# Reading a minibinder's interface with a DUF5133 protein

The target is a DUF5133 domain-containing protein from Streptomycetaceae, possibly a single domain of it. Its binding site combines a helical surface with the loop at the start of the chain. A 91-residue minibinder meets it with two helices, numbered 1 and 4.

Target sequence: MLIAHPDVLRELVDRYTTLQARAGSGEPGPELRRRLEDTAYTLCVSTGTRTVDRALAEARRRLASAPGPAGPAVPDALSGTAAAAG

Starting binder sequence: SEEEVRRIMRVLRYILLHGGLPEGSPEEEEAKEYAEMLKKVESREELIKFLKFLIKKFKKLAKNASPEKAQAFYMHVDAFENLLEDAEAIQ

The predicted pose of the binder on its target:
Amino acid sequence: MLIAHPDVLRELVDRYTTLQARAGSGEPGPELRRRLEDTAYTLCVSTGTRTVDRALAEARRRLASAPGPAGPAVPDALSGTAAAAG
Amino acid sequence: SEEEVRRIMRVLRYILLHGGLPEGSPEEEEAKEYAEMLKKVESREELIKFLKFLIKKFKKLAKNASPEKAQAFYMHVDAFENLLEDAEAIQ
Repeated sequence: MLIAHPDVLRELVDRYTTLQARAGSGEPGPELRRRLEDTAYTLCVSTGTRTVDRALAEARRRLASAPGPAGPAVPDALSGTAAAAG
Repeated sequence: SEEEVRRIMRVLRYILLHGGLPEGSPEEEEAKEYAEMLKKVESREELIKFLKFLIKKFKKLAKNASPEKAQAFYMHVDAFENLLEDAEAIQ
């Protein structure tokens, strides 16, 4: 099983984590459920695993051992550059 | 179910567009064309044929590529083969 690109795995883990938090403990609406299911499935496909829990564990293990940058954790580029006041 | 087929197609489209091919490469442009062709796929049987086509194409790309590029192409082949197994298992 070949390793998916670290940046792709990071994006997928981050997306799944965000979507899961938005779903909370209740039942998500149809759109959120679909996005969760799609992201979970993509993680499984990309890691060669059968469940999202195993996919996340595998992705996190590969990211911890792969020395790539984590990528921007949060877009912290604020749009407030006053230099554009022309 | 038809929902499973559509999910496979959405994930396949994601992989074609965002699966880590070098930005601006001929292979990225080719994958964008395949993502457009995917819009015309309407059945499980058509999806299976399309996945088999993609697998053959990417295996050929990998065979003719430098080791770094070949790794990316084999990653796509692995993903396509996983999707194909799932598509064949629907029912």

All structures and binding outcomes here are computed predictions, not measurements. Each mutant is made by editing the template, the best binder so far, and is compared with it.

## Contacts along helices 1 and 4

Binder D86, on helix 4, rests against target Y41 and hydrogen-bonds to it. With D86->I, is predicted binding increased, decreased or unchanged?

Result: Greatly decreased, and the complex cannot be modelled reliably. Isoleucine has neither aspartate's charge nor its side-chain hydrogen bonding, so losing the polar link is a plausible cause.

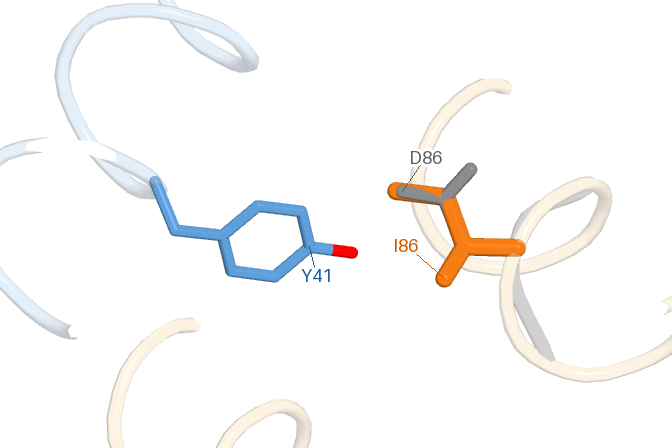
D86->I overlaid on the template's pose by target Y41, with the old side chain gray, the new one orange and target residues blue. In every panel, a dashed line is a polar contact in that particular model; the text counts only contacts that most of the models share.

Binder V11 sits against target Y41 and T42, binder M75 covers target L2 through H5, and binder A79 grazes target V45. Do V11->L, M75->H and A79->I together compromise predicted binding?

Result: Yes, severely, and no dependable arrangement emerges. Added bulk at 11 or 79 could crowd the interface, or histidine could be too polar at 75, but this mutant cannot separate those effects.

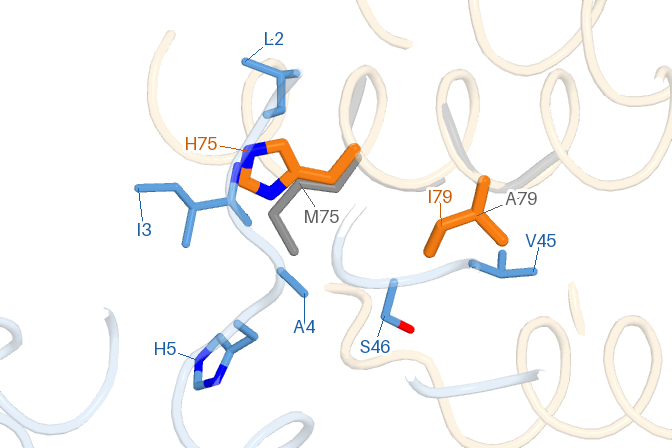
M75->H and A79->I overlaid on the template's pose, with target L2 through H5, V45 and S46.

Binder D78, on helix 4, hydrogen-bonds to the backbone of target L2. Would swapping the template for the D78->F mutant improve predicted binding?

Result: No, it is a lateral change, and the template keeps D78. The ring lies against target S46, T47 and G48, where new packing may offset the lost hydrogen bond.

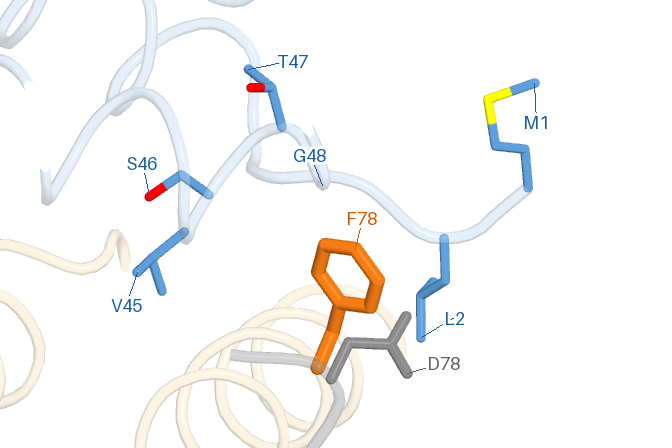
D78->F with target L2, S46, T47 and G48.

Return to binder D86 and its hydrogen bond with target Y41. Is the D86->E mutant predicted to bind better than, worse than or the same as the template?

Result: Far worse, with no trustworthy placement on the target. Glutamate keeps the charge but is one carbon longer, which suggests that the acid's reach matters here.

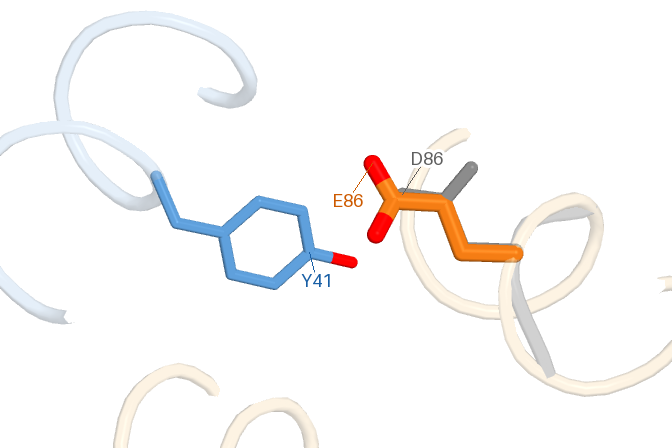
D86->E overlaid on the template's pose beside target Y41.

Binder R10 forms a salt bridge with target D38 while touching the like-charged target R34. Binder V11 meets target Y41 and T42, and binder M75 the target's opening loop. Is predicted binding diminished by R10->H, V11->Y and M75->Y?

Result: Yes, sharply, and the new contacts are uncertain. Histidine is a poor stand-in for a long, charged arginine, and either tyrosine might be too bulky, but no single edit can be blamed.

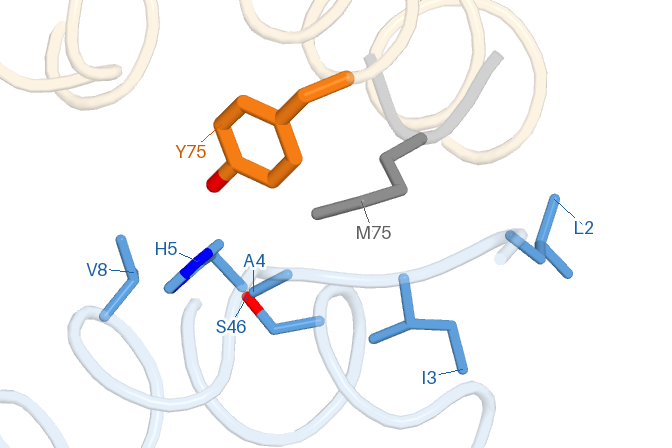
M75->Y with target L2 through H5, V8 and S46.

Binder R7 lies along target D38 and Y41, binder D78 bonds to target L2's backbone, and binder L83 touches target Y41 and V45. With R7->L, D78->S and L83->F, does predicted binding rise, fall or hold?

Result: It falls steeply. With simultaneous edits on both helices and no reliable model of the complex, the cause stays open.

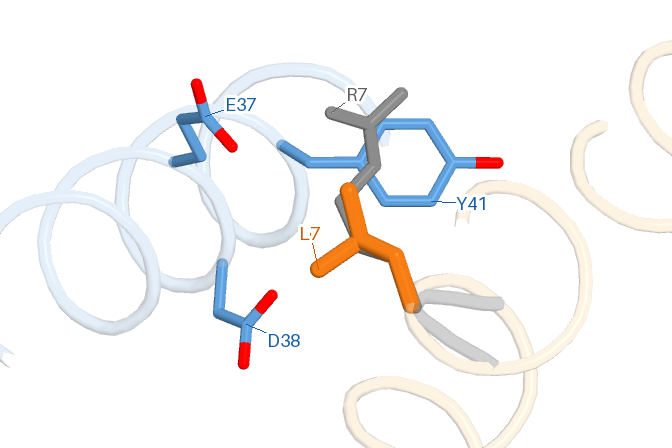
R7->L overlaid on the template's pose, with target E37, D38 and Y41.

## Helix 1 and its partners

Binder R10 pairs with target D38, binder Y74 touches target L2, and binder N82 hydrogen-bonds to target V45's backbone. Do R10->Q, Y74->M and N82->S compromise predicted binding?

Result: Yes, they do, and the binder's position becomes uncertain. Glutamine cannot form the salt bridge and serine may not reach the backbone, though neither effect is isolated.

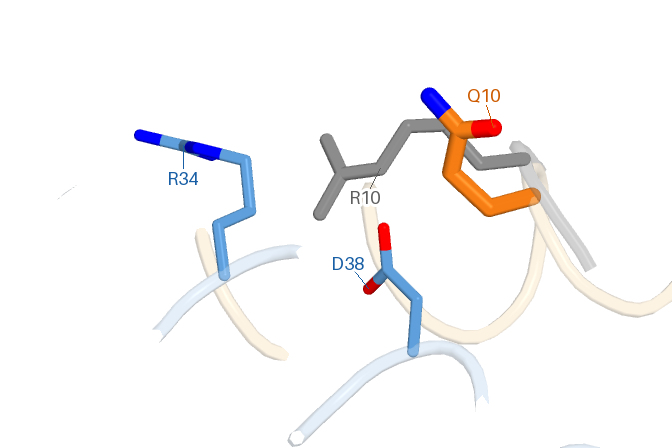
R10->Q with target R34 and D38.

Now take binder R10 alone, next to target R34 and D38. Would replacing the template with the R10->W mutant improve predicted binding?

Result: No, it is a major setback, without a convincing bound structure. Tryptophan removes any repulsion from target R34, but the lost attraction to target D38, the added bulk or both seem to cost more.

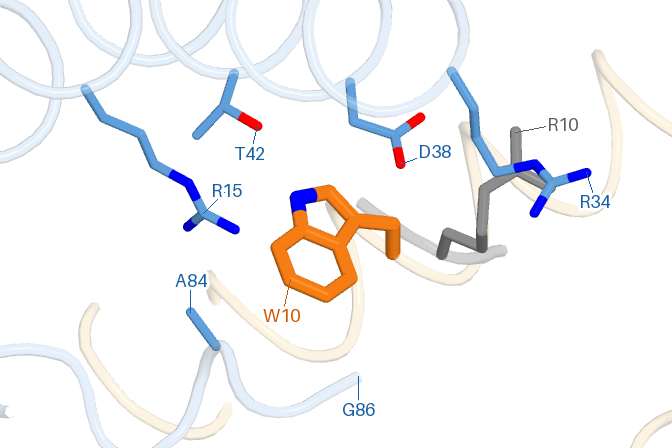
R10->W with target R15, R34, D38 and T42.

Further along helix 1, binder Y14 nestles against target L12 and T42. Is the Y14->F mutant expected to bind better, worse or the same?

Result: Worse, and its contacts cannot be assigned with confidence. Only the hydroxyl is removed, so that group may matter, although the template's contacts do not explain why.

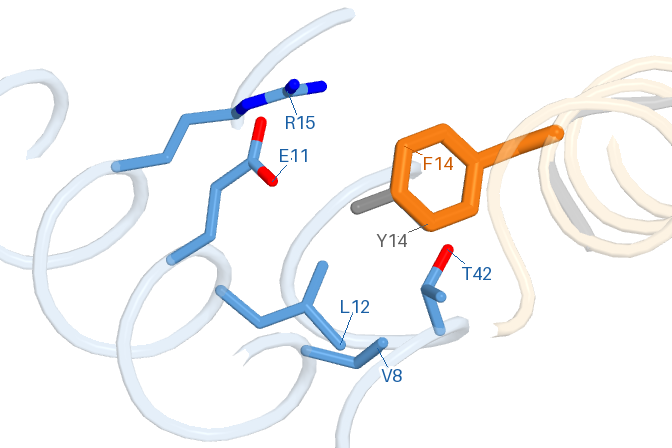
Y14->F overlaid on the template's pose, with target E11, L12 and T42.

Binder H18, at the end of helix 1, only brushes target V8. Is predicted binding diminished in the H18->N mutant?

Result: No, it is about the same, and the edit is not kept. Asparagine brushes target V8 just as lightly, so probably neither polar side chain contributes much.

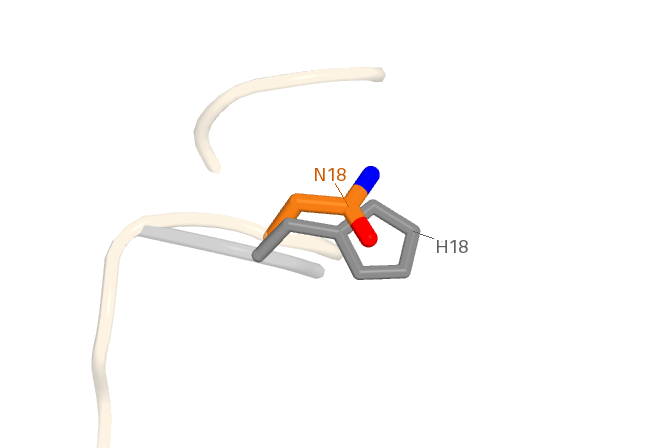
H18->N, with no target residue near enough to be drawn.

## Around target L2, Y41 and V45

Back on helix 4, binder D78 bonds to the backbone of target L2. With D78->W, is predicted binding increased, decreased or unchanged?

Result: Greatly decreased, leaving no well-defined complex. Phenylalanine is tolerated here, so the lost hydrogen bond alone is an unlikely explanation. Tryptophan's larger double ring may not fit.

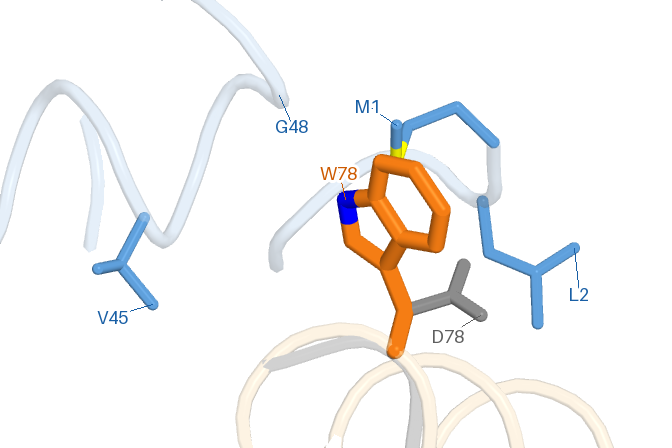
D78->W overlaid on the template's pose, with target M1, L2, V45 and G48.

Binder R7 contacts target D38 and Y41, while binder Y74 and D78 both engage target L2. Do R7->E, Y74->F and D78->N compromise predicted binding?

Result: Yes, badly, and the model cannot place the binder reliably. Glutamate at 7 could repel target D38, but the other edits may share responsibility.

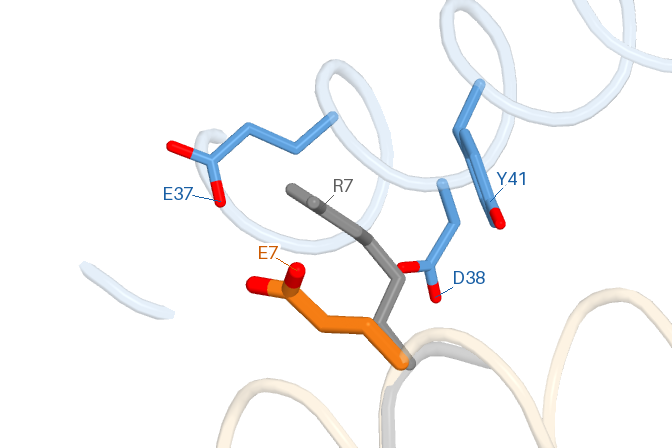
R7->E overlaid on the template's pose, with target E37, D38 and Y41.

Binder H18 skims target V8, binder Y74 leans on target L2, and binder N82 bonds to target V45's backbone. Would adopting H18->Q, Y74->L and N82->F improve predicted binding?

Result: Yes, it is a large improvement, and all three edits enter the template. Binder Q18 still skims target V8, and binder L74 makes no consistent contact. Binder F82 settles among target Y41, C44, V45, G48, T49 and R50, while binder E85 gains a salt bridge with target R50. A nonpolar ring covering the place where a target helix turns into a loop is a likely contributor, though this mutant does not isolate it.

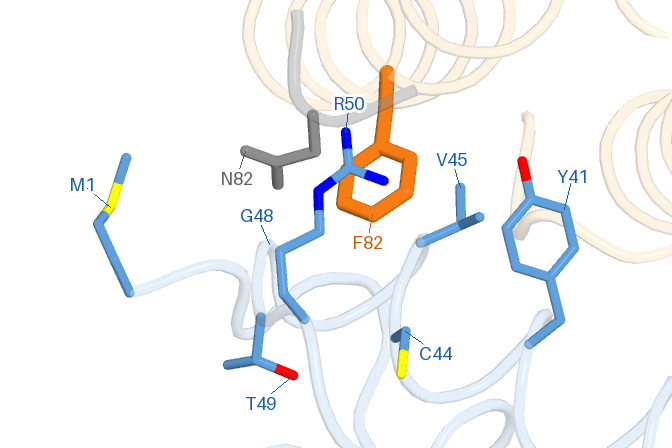
N82->F with target Y41, C44, V45, G48, T49 and R50.

Binder F82 now covers that patch, from target Y41 to R50. Is the F82->E mutant predicted to bind better, worse or the same?

Result: Far worse. The glutamate merely grazes target V45, and the template's salt bridges from binder E85 and D86 to target R50 disappear. The ring seems both to supply packing that a charged side chain cannot and to support the neighboring charge pairs.

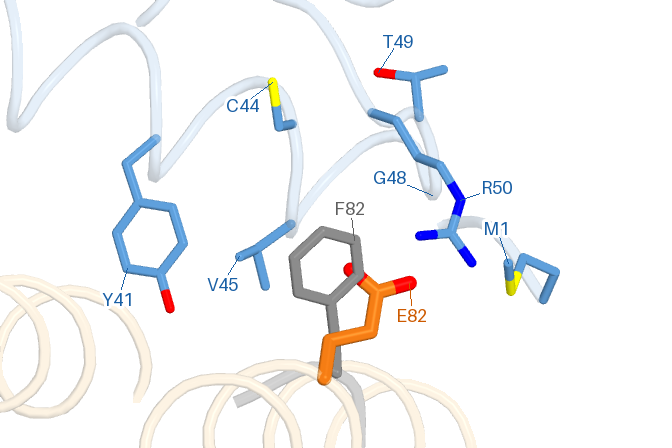
F82->E with target Y41, C44, V45 and R50.

On helix 1, binder V11 fits against target Y41 and T42. Is predicted binding diminished by V11->L on its own?

Result: Yes, greatly, and no credible bound arrangement remains. Both residues are hydrophobic, so shape is the likely issue: there may be room for compact valine but not for longer leucine.

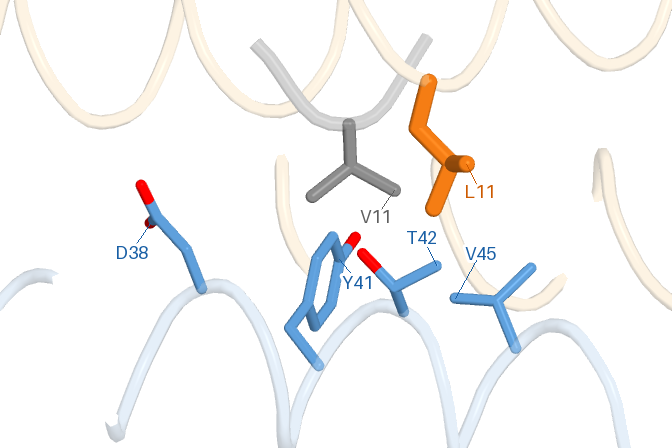
V11->L with target D38, Y41, T42 and V45.

Binder I8 lightly touches target Y41, binder F82 covers the patch around target V45, and binder A89 has no regular partner. With I8->V, F82->E and A89->E, does predicted binding rise, fall or hold?

Result: It falls sharply. Binder V8 and E89 are as marginal as the residues they replace, while binder E82 scarcely reaches target V45 and binder E85 loses its bridge to target R50. F82->E causes a large drop alone, so it could account for this one.

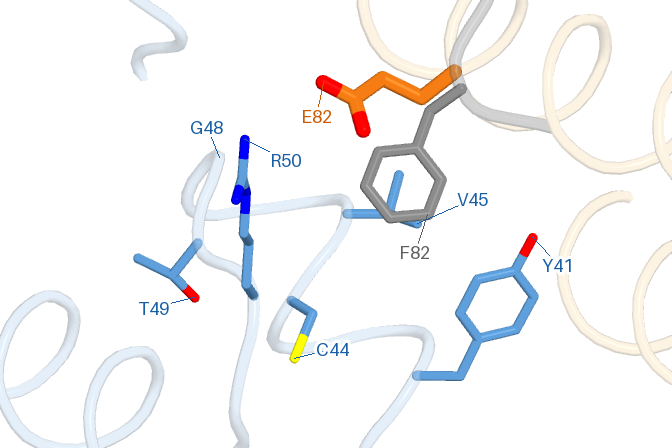
F82->E with target V45, G48, T49 and R50.

## The loop after helix 1

Binder G19, in this loop, makes only glancing contact with target V8. Does G19->Y compromise predicted binding?

Result: No, it is an improvement, and Y19 joins the template. The tyrosine lies against target A4, V8 and S46 and hydrogen-bonds to that serine. Binder D78 also regains its bond to target L2's backbone. The ring probably fills space that glycine leaves empty, while adding a polar link.

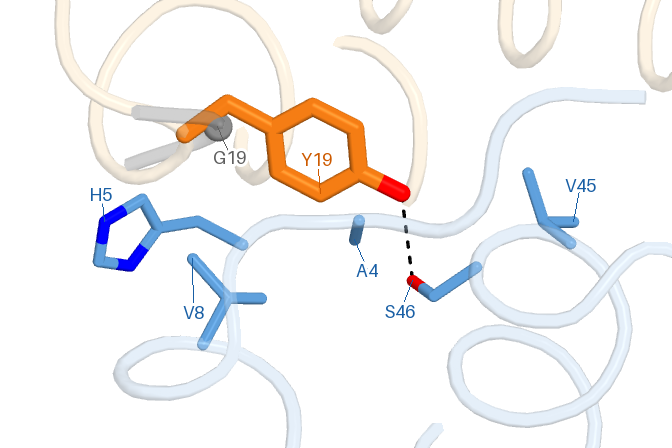
G19->Y with target A4, V8 and S46.

Binder R7 rests on target Y41, binder R10 pairs with target D38, and binder Y19 engages target A4, V8 and S46. Would switching to the mutant with R7->D, R10->Y and Y19->Q improve predicted binding?

Result: No, it is a large setback, and the modelled complex is unreliable. The edits put an acid near target D38, remove a salt-bridging charge and take away the loop's ring. Any of these could contribute.

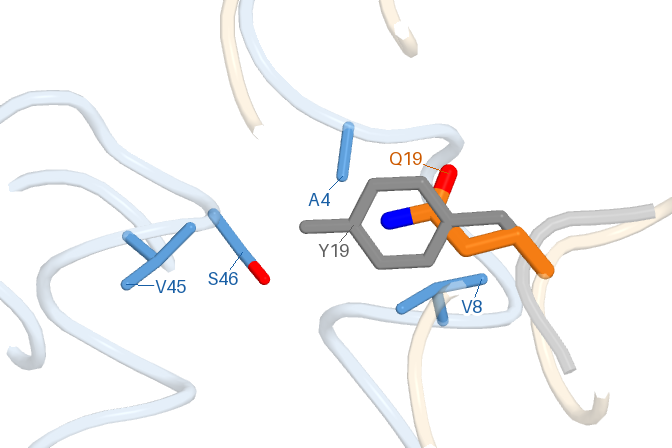
Y19->Q overlaid on the template's pose, with target A4, V8, V45 and S46.

## The whole interface

The best design carries H18->Q, G19->Y, Y74->L and N82->F. It is predicted to bind far better than the starting binder, and its interface is modelled with confidence.

Final binder sequence: SEEEVRRIMRVLRYILLQYGLPEGSPEEEEAKEYAEMLKKVESREELIKFLKFLIKKFKKLAKNASPEKAQAFLMHVDAFEFLLEDAEAIQ

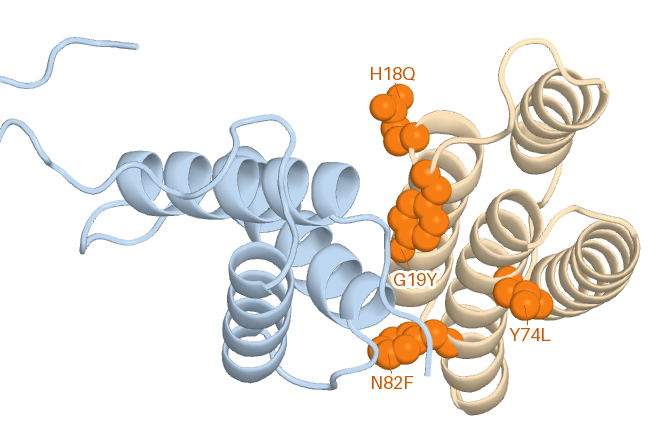
The final complex, with the target pale blue, the binder pale orange and side chains that differ from the start as orange spheres.

What does this target want from a binder? The predictions favor close nonpolar packing around target Y41 and V45, supplied by binder I8, V11, F82 and L83 and the stem of R7. Within this core, single edits support a compact valine at 11 and phenylalanine over an acid at 82. A tyrosine at binder position 19 extends the interface over target A4, V8 and S46. Binder L74 and M75 meet the target's opening loop in the final model, though neither position is tested alone.

Around the core, the predictions favor specific polar partners. Binder R10 pairs with target D38, binder E85 and D86 pair with target R50, and the short D86 also hydrogen-bonds to target Y41. Binder Y14 does better with its hydroxyl, and in the final model it hydrogen-bonds to target E11. Binder positions 18 and 78 allow some freedom, accepting asparagine and phenylalanine respectively.

The predictions argue against tryptophan at binder position 10 or 78, glutamate at 82 and isoleucine at 86. They also warn against the mild-looking V11->L, Y14->F and D86->E, where one carbon or one hydroxyl is enough to weaken modelled binding.